# Tuning a nanobody against a thioesterase domain-containing protein

The target was a thioesterase domain-containing protein: MATILESPFIDALGVQLIKAVDGESEVRMPLQESHMNTWGIAHGGVTMTLLDAALAIAARSVAGDGVGVVTVEMKVNFMQPGRGELSGFGRILHRSTTMAYCEGEIRDSEGHFVAKALGTFKYMKRLAVGRDIVRQKLRSDPAATPGPSDA

The starting nanobody, numbered sequentially along its chain, was: EVQLVESGGGLVQPGGSLRLSCAASGVTSSNASSGWFRQAPGKGREFVATHSIIFSEDRTNYADSVKGRFTISRDNAGNSVYLQMNSLRAEDTAVYYCLFGFALSRGNPGSYSYWGQGTQVTVSS

All structures and binding changes described here were computed, not measured.

## The binder's CDR1 and CDR3 loops

The first variant changed serine 29 to leucine and glycine 101 to phenylalanine. Ser29 had grazed target Gly111 and His112, and Gly101 had brushed Ser109 to Gly111 in the same target loop. This variant was predicted to be a weaker binder than the starting design. It could not be placed reliably on the target, perhaps because one or both sites lacked room for a bulky side chain.

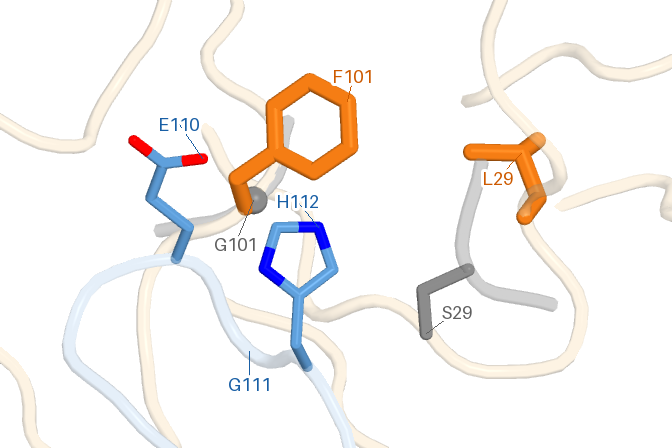
Serine 29 to leucine and glycine 101 to phenylalanine, overlaid on the earlier pose near target Glu110, Gly111 and His112, with old side chains gray, new ones orange and target residues blue. Here and below, any dashes link polar atoms that lie close in one sampled model; some don't hold up in repeat predictions, and the text doesn't count them.

Next came glycine 101 to leucine with leucine 104 to glycine, where Leu104 had rested against target Phe89. Predicted binding worsened, and no clear binding mode emerged. Crowding at 101 or a lost hydrophobic contact at 104 could have been responsible.

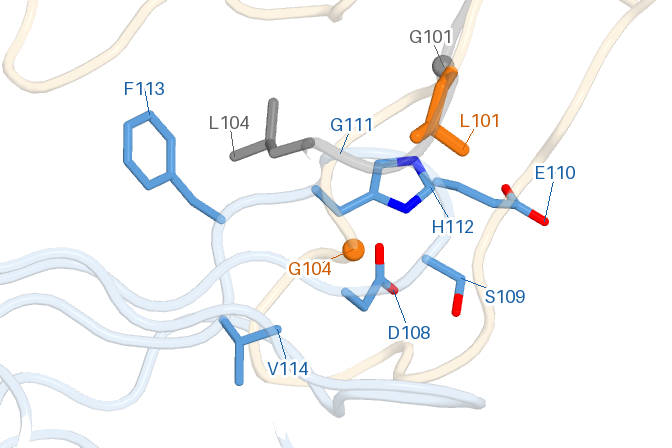
Glycine 101 to leucine and leucine 104 to glycine, overlaid on the earlier pose beside target Asp108 to Val114.

## CDR2 and the target's strands

Glutamate 57 to arginine reversed a charge that had formed a salt bridge with target Arg91. Binding was computed to be weaker than that of the starting design. The variant's placement was uncertain, but a positive side chain would plausibly have traded attraction to Arg91 for repulsion.

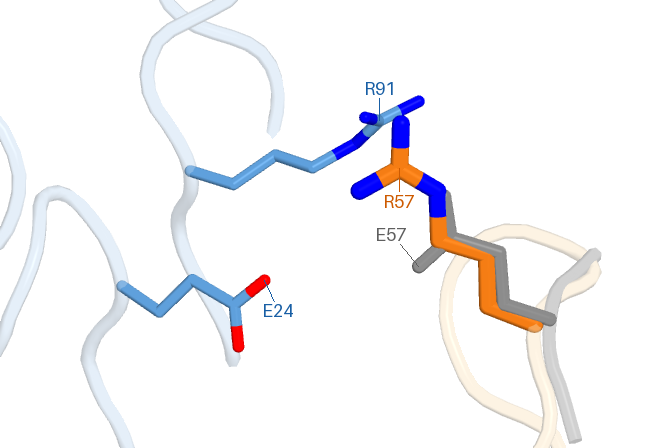
Glutamate 57 to arginine, with target Glu24 and Arg91.

Phenylalanine 55 to isoleucine replaced a ring that lay across two target strands, Phe89 to Arg91 and Glu103 to Glu105. This amounted to a predicted downgrade, with no dependable model of the complex. Target Gly90 and Gly104 have no side chains, so they probably left a shallow floor better suited to a flat ring than to branched isoleucine.

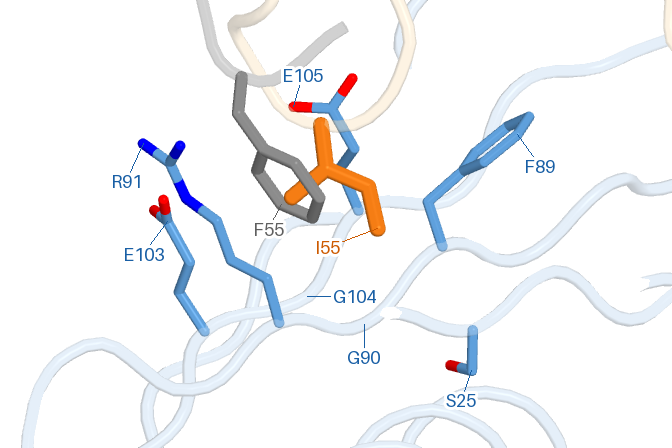
Phenylalanine 55 to isoleucine, overlaid on the earlier pose against target Phe89 to Arg91 and Glu103 to Glu105.

## Around target Phe89 and Ser109

In CDR3, alanine 103 to glycine was paired with leucine 104 to phenylalanine. Ala103 had made no lasting contact, while Leu104 had leaned on target Phe89. This binder was expected to hold the target more avidly than the starting design, and it became the best design so far. Gly103 lightly touched target Ser87 and Ser109, and Phe104 settled against Ser87. A more flexible backbone may have helped seat the larger ring, though neither substitution was tested alone.

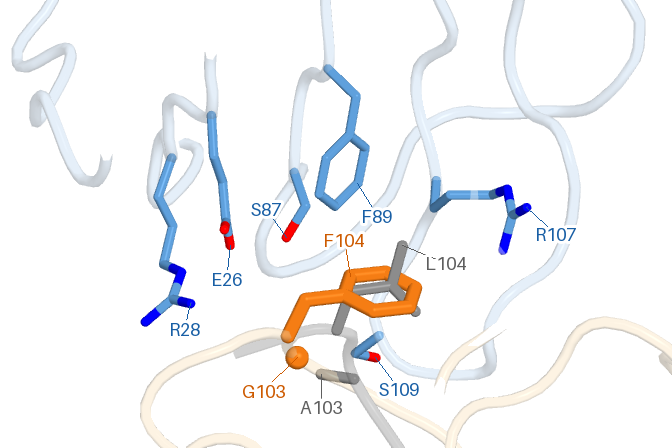
Alanine 103 to glycine and leucine 104 to phenylalanine, near target Ser87, Phe89, Arg107 and Ser109.

On that background came isoleucine 54 to proline and glycine 101 to tyrosine. Ile54 had contacted target Phe89, and Gly101 had skimmed target Ser109 and Glu110. Adding the pair was predicted to make binding far weaker, and left the binder's position unresolved. Proline may have distorted CDR2, and tyrosine, like the earlier large residues at 101, may not have fitted.

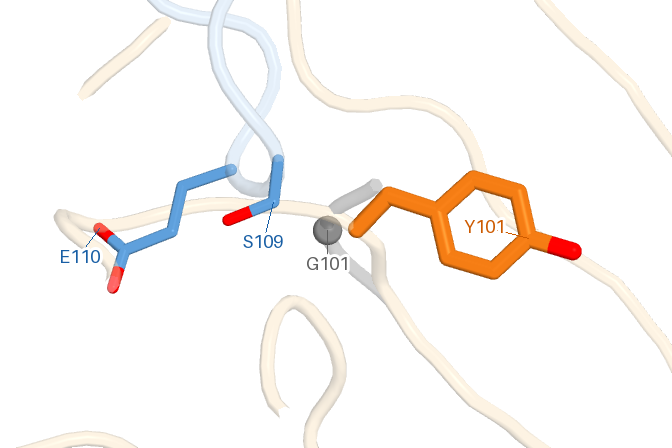
Glycine 101 to tyrosine, overlaid on the earlier pose beside target Ser109 and Glu110.

Another variant combined phenylalanine 102 to glycine with serine 113 to asparagine. Phe102 had lain against target Ser109, their backbones sharing a hydrogen bond, while Ser113 had only just reached target Ser109 and Glu110. The variant was modelled as a stronger binder than the best design so far, and both substitutions were kept. Gly102 preserved the backbone bond, which needs no side chain. Asn113 hydrogen-bonded to the backbone and side chain of Ser109 and to Glu110, suggesting that its longer amide reached partners that serine could not. Either substitution may have contributed.

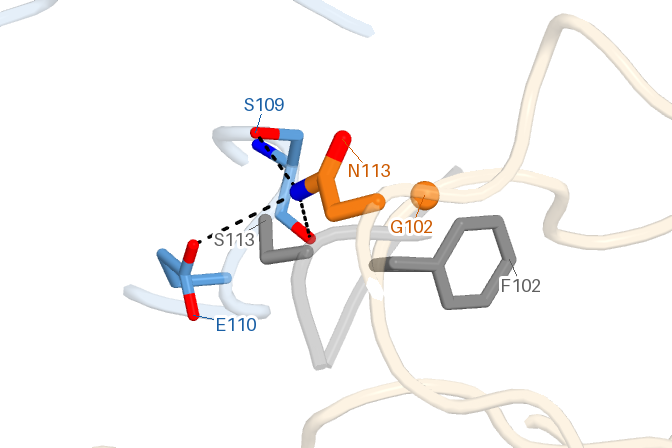
Phenylalanine 102 to glycine and serine 113 to asparagine, with target Ser109 and Glu110.

## The target's strands and adjoining loop

Asparagine 31 to serine was then tried with phenylalanine 55 to isoleucine. Asn31 had made a backbone hydrogen bond with target Arg107, and Phe55 by now had one with target Glu105 as well as its packing. Computed binding worsened sharply, and no trustworthy arrangement was found. Isoleucine at 55 had already been unfavorable alone, so the serine's share was unclear.

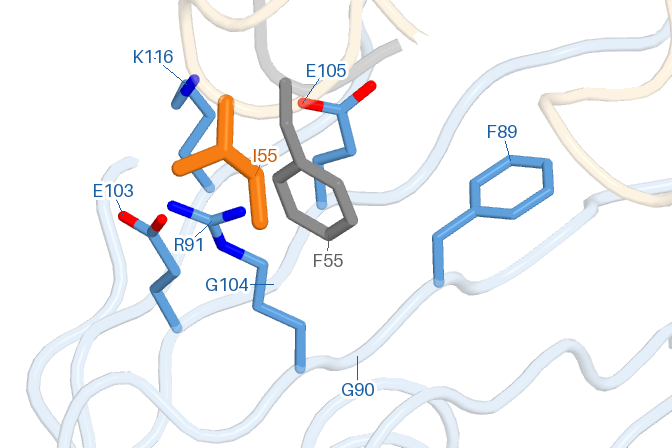
Phenylalanine 55 to isoleucine, among target Phe89 to Arg91, Glu103 to Glu105 and Lys116.

Phenylalanine 55 to histidine came with tyrosine 114 to tryptophan. Phe55 had spanned its two target strands, and Tyr114 had both pressed against and hydrogen-bonded to target Glu110. The resulting binding was predicted to be far weaker than that of the best design so far, and the new contacts could not be established. Aromatic character alone seemed insufficient: histidine is smaller and more polar than phenylalanine, and tryptophan lacks tyrosine's hydroxyl.

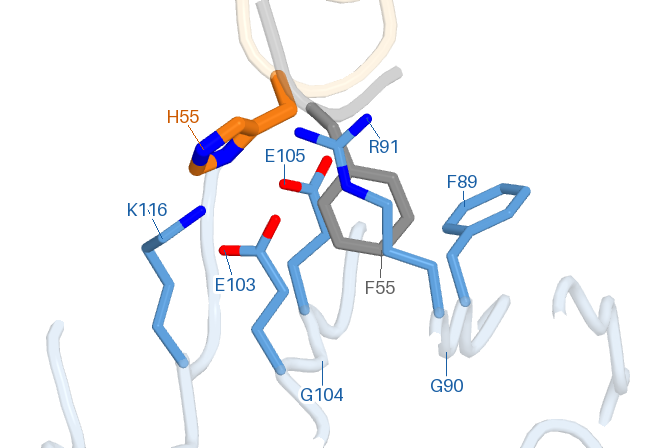
Phenylalanine 55 to histidine, overlaid on the earlier pose against target Phe89 to Arg91 and Glu103 to Glu105.

Alanine 32 to leucine accompanied glutamate 57 to arginine. Ala32 had brushed target Glu110 and Gly111, and Glu57 had paired with target Arg91. The combination counted as a downgrade to modelled binding. Leu32 nestled against Glu110, while Arg57 formed a salt bridge with target Glu24 but sat near the like-charged Arg91. Hydrogen bonds from binder Thr28 to target His112 and from binder Asn113 to target Ser109 disappeared. The repulsion and these losses probably outweighed the new contacts.

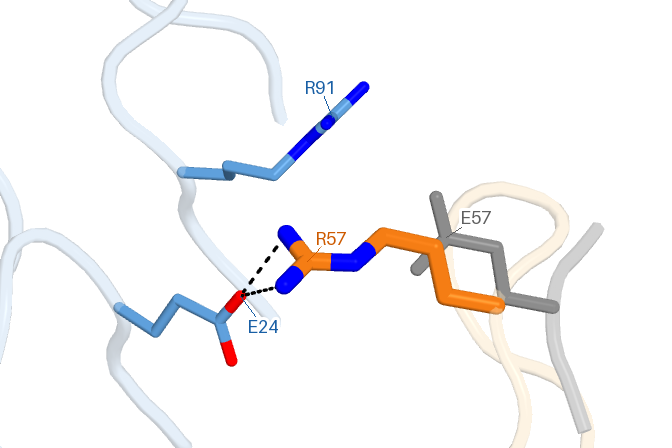
Glutamate 57 to arginine, near target Glu24 and Arg91.

The next pair was glutamate 57 to aspartate and serine 105 to lysine. Glu57 had bridged to target Arg91, and Ser105 had hydrogen-bonded to target Glu26. This binder was expected to bind far less avidly than the best design so far. Asp57 kept the bridge, and Lys105 lay along target Arg28 and formed a salt bridge with target Glu85. Binder Asn31 lost its backbone bond with target Arg107, but the contacts did not readily explain so large a drop.

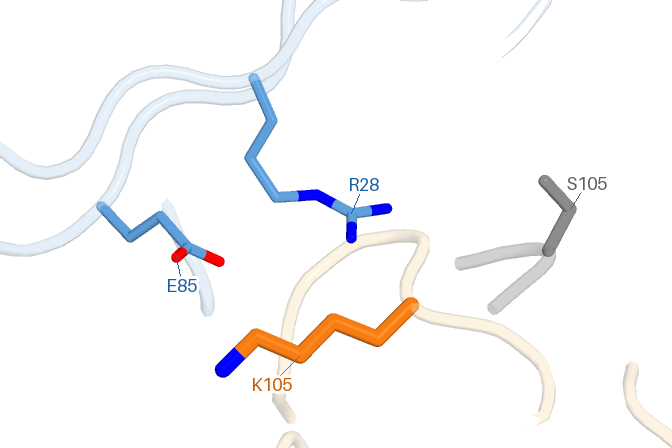
Serine 105 to lysine beside target Arg28 and Glu85, with the earlier binder overlaid on the new pose.

Phenylalanine 55 to alanine was combined with phenylalanine 104 to aspartate. Phe55 had covered the patch around target Gly90 and Gly104, and Phe104 by this stage touched target Ser87, Phe89 and Arg107. Adding these substitutions was predicted to weaken binding greatly, and gave no convincing complex. Removing both rings likely stripped away much of the hydrophobic packing.

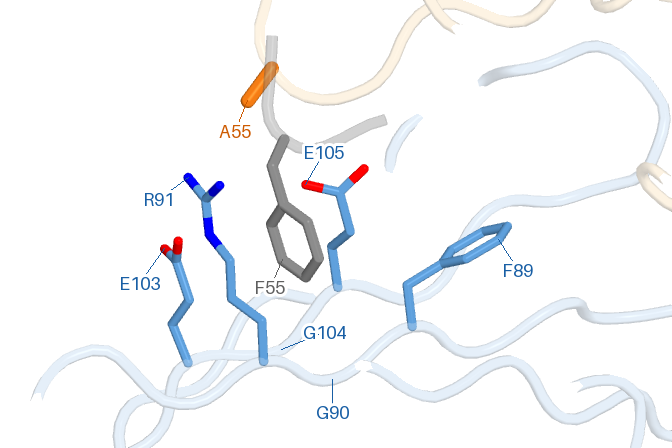
Phenylalanine 55 to alanine, overlaid on the earlier pose against target Phe89 to Arg91 and Glu103 to Glu105.

Isoleucine 54 to valine was joined by glycine 103 to asparagine. Ile54 had rested on target Phe89, and Gly103 now grazed target Arg28. This variant was computed to be a weaker binder than the best design so far. Val54 still met Phe89, and Asn103 gained a hydrogen bond to target Glu26. However, binder Asn113 lost its bonds to target Glu110 and the Ser109 backbone, and binder Tyr114 no longer pressed on Glu110, suggesting that CDR3 had shifted.

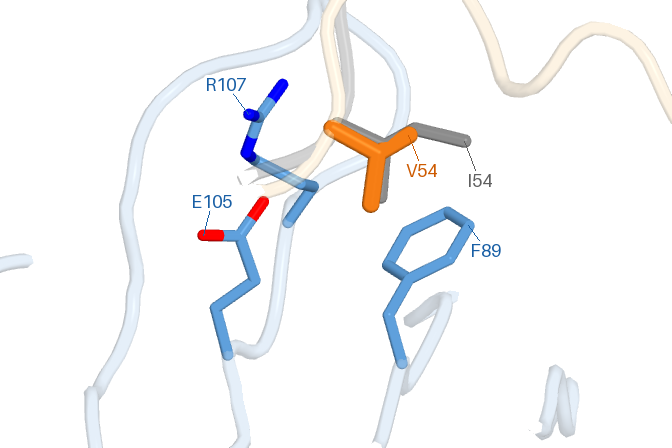
Isoleucine 54 to valine, with target Phe89, Glu105 and Arg107.

## The polar side chains of CDR3

Asparagine 113 to aspartate altered the residue that hydrogen-bonded to target Ser109 and Glu110. Predicted binding worsened. Asp113 kept only the bond to the Ser109 side chain, and binder Tyr114 again lost its packing on Glu110. Aspartate resembles asparagine in shape but lacks its hydrogen-bond donor, and its negative charge was probably unwelcome beside a glutamate.

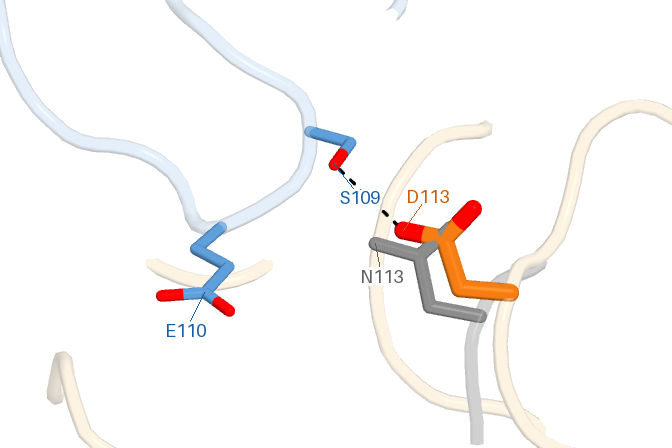
Asparagine 113 to aspartate, with target Ser109 and Glu110.

Serine 111 to aspartate replaced a binder residue that had hydrogen-bonded to target Arg28. Here binding was predicted to be stronger than that of the best design so far, and the substitution was kept. Asp111 itself had no persistent target contact, but binder Arg106 gained salt bridges with target Glu26 and Glu85. The benefit therefore seemed indirect, perhaps through a CDR3 shape that presented the arginine to those acids.

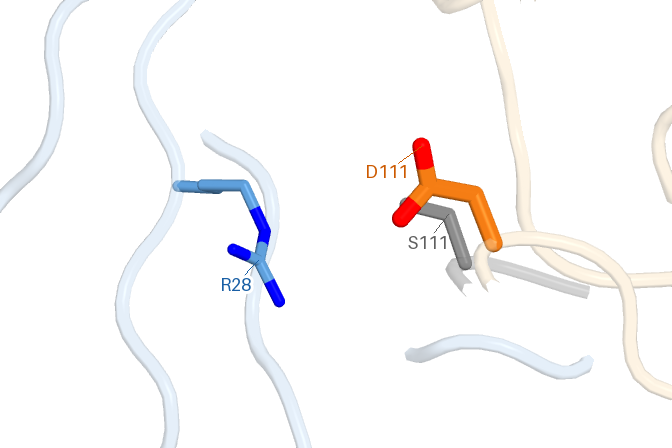
Serine 111 to aspartate, with target Arg28.

## The interface as a whole

The best design overall carried phenylalanine 102 to glycine, alanine 103 to glycine, leucine 104 to phenylalanine, serine 111 to aspartate and serine 113 to asparagine, all in CDR3. It was predicted to bind far better than the starting design, with a confidently modelled interface.

Its sequence was: EVQLVESGGGLVQPGGSLRLSCAASGVTSSNASSGWFRQAPGKGREFVATHSIIFSEDRTNYADSVKGRFTISRDNAGNSVYLQMNSLRAEDTAVYYCLFGGGFSRGNPGDYNYWGQGTQVTVSS

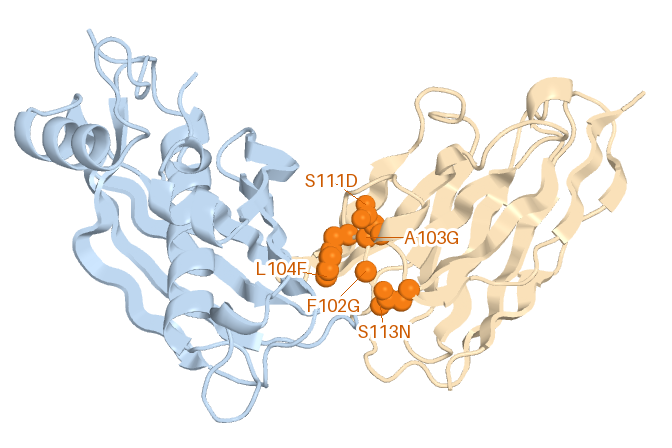
The final complex, with the target pale blue, the binder pale orange and side chains that differ from the start as orange spheres.

Against the target's strands, the predictions favored phenylalanine at binder position 55 over the glycine patch, with hydrophobic Ile54 and Phe104 meeting target Phe89. They favored complementary charges nearby: binder Glu57 with target Arg91, and binder Arg106 with target Glu26 and Glu85, apparently helped by aspartate at 111.

Along the target's loop, they favored an amide at binder position 113 that could donate hydrogen bonds, alongside Tyr114 and the backbone of Gly102. The best design also preserved hydrogen bonds from binder Thr28 to target His112, and from binder Asn31 and Ile53 to target Arg107.

The predictions argued against replacing Phe55, or placing a positive charge at 57 or a negative one at 113. Bulky residues at 101 also fared poorly, though they were only tested alongside other substitutions. Variants that gained a contact while losing established hydrogen bonds elsewhere were consistently predicted to bind more weakly.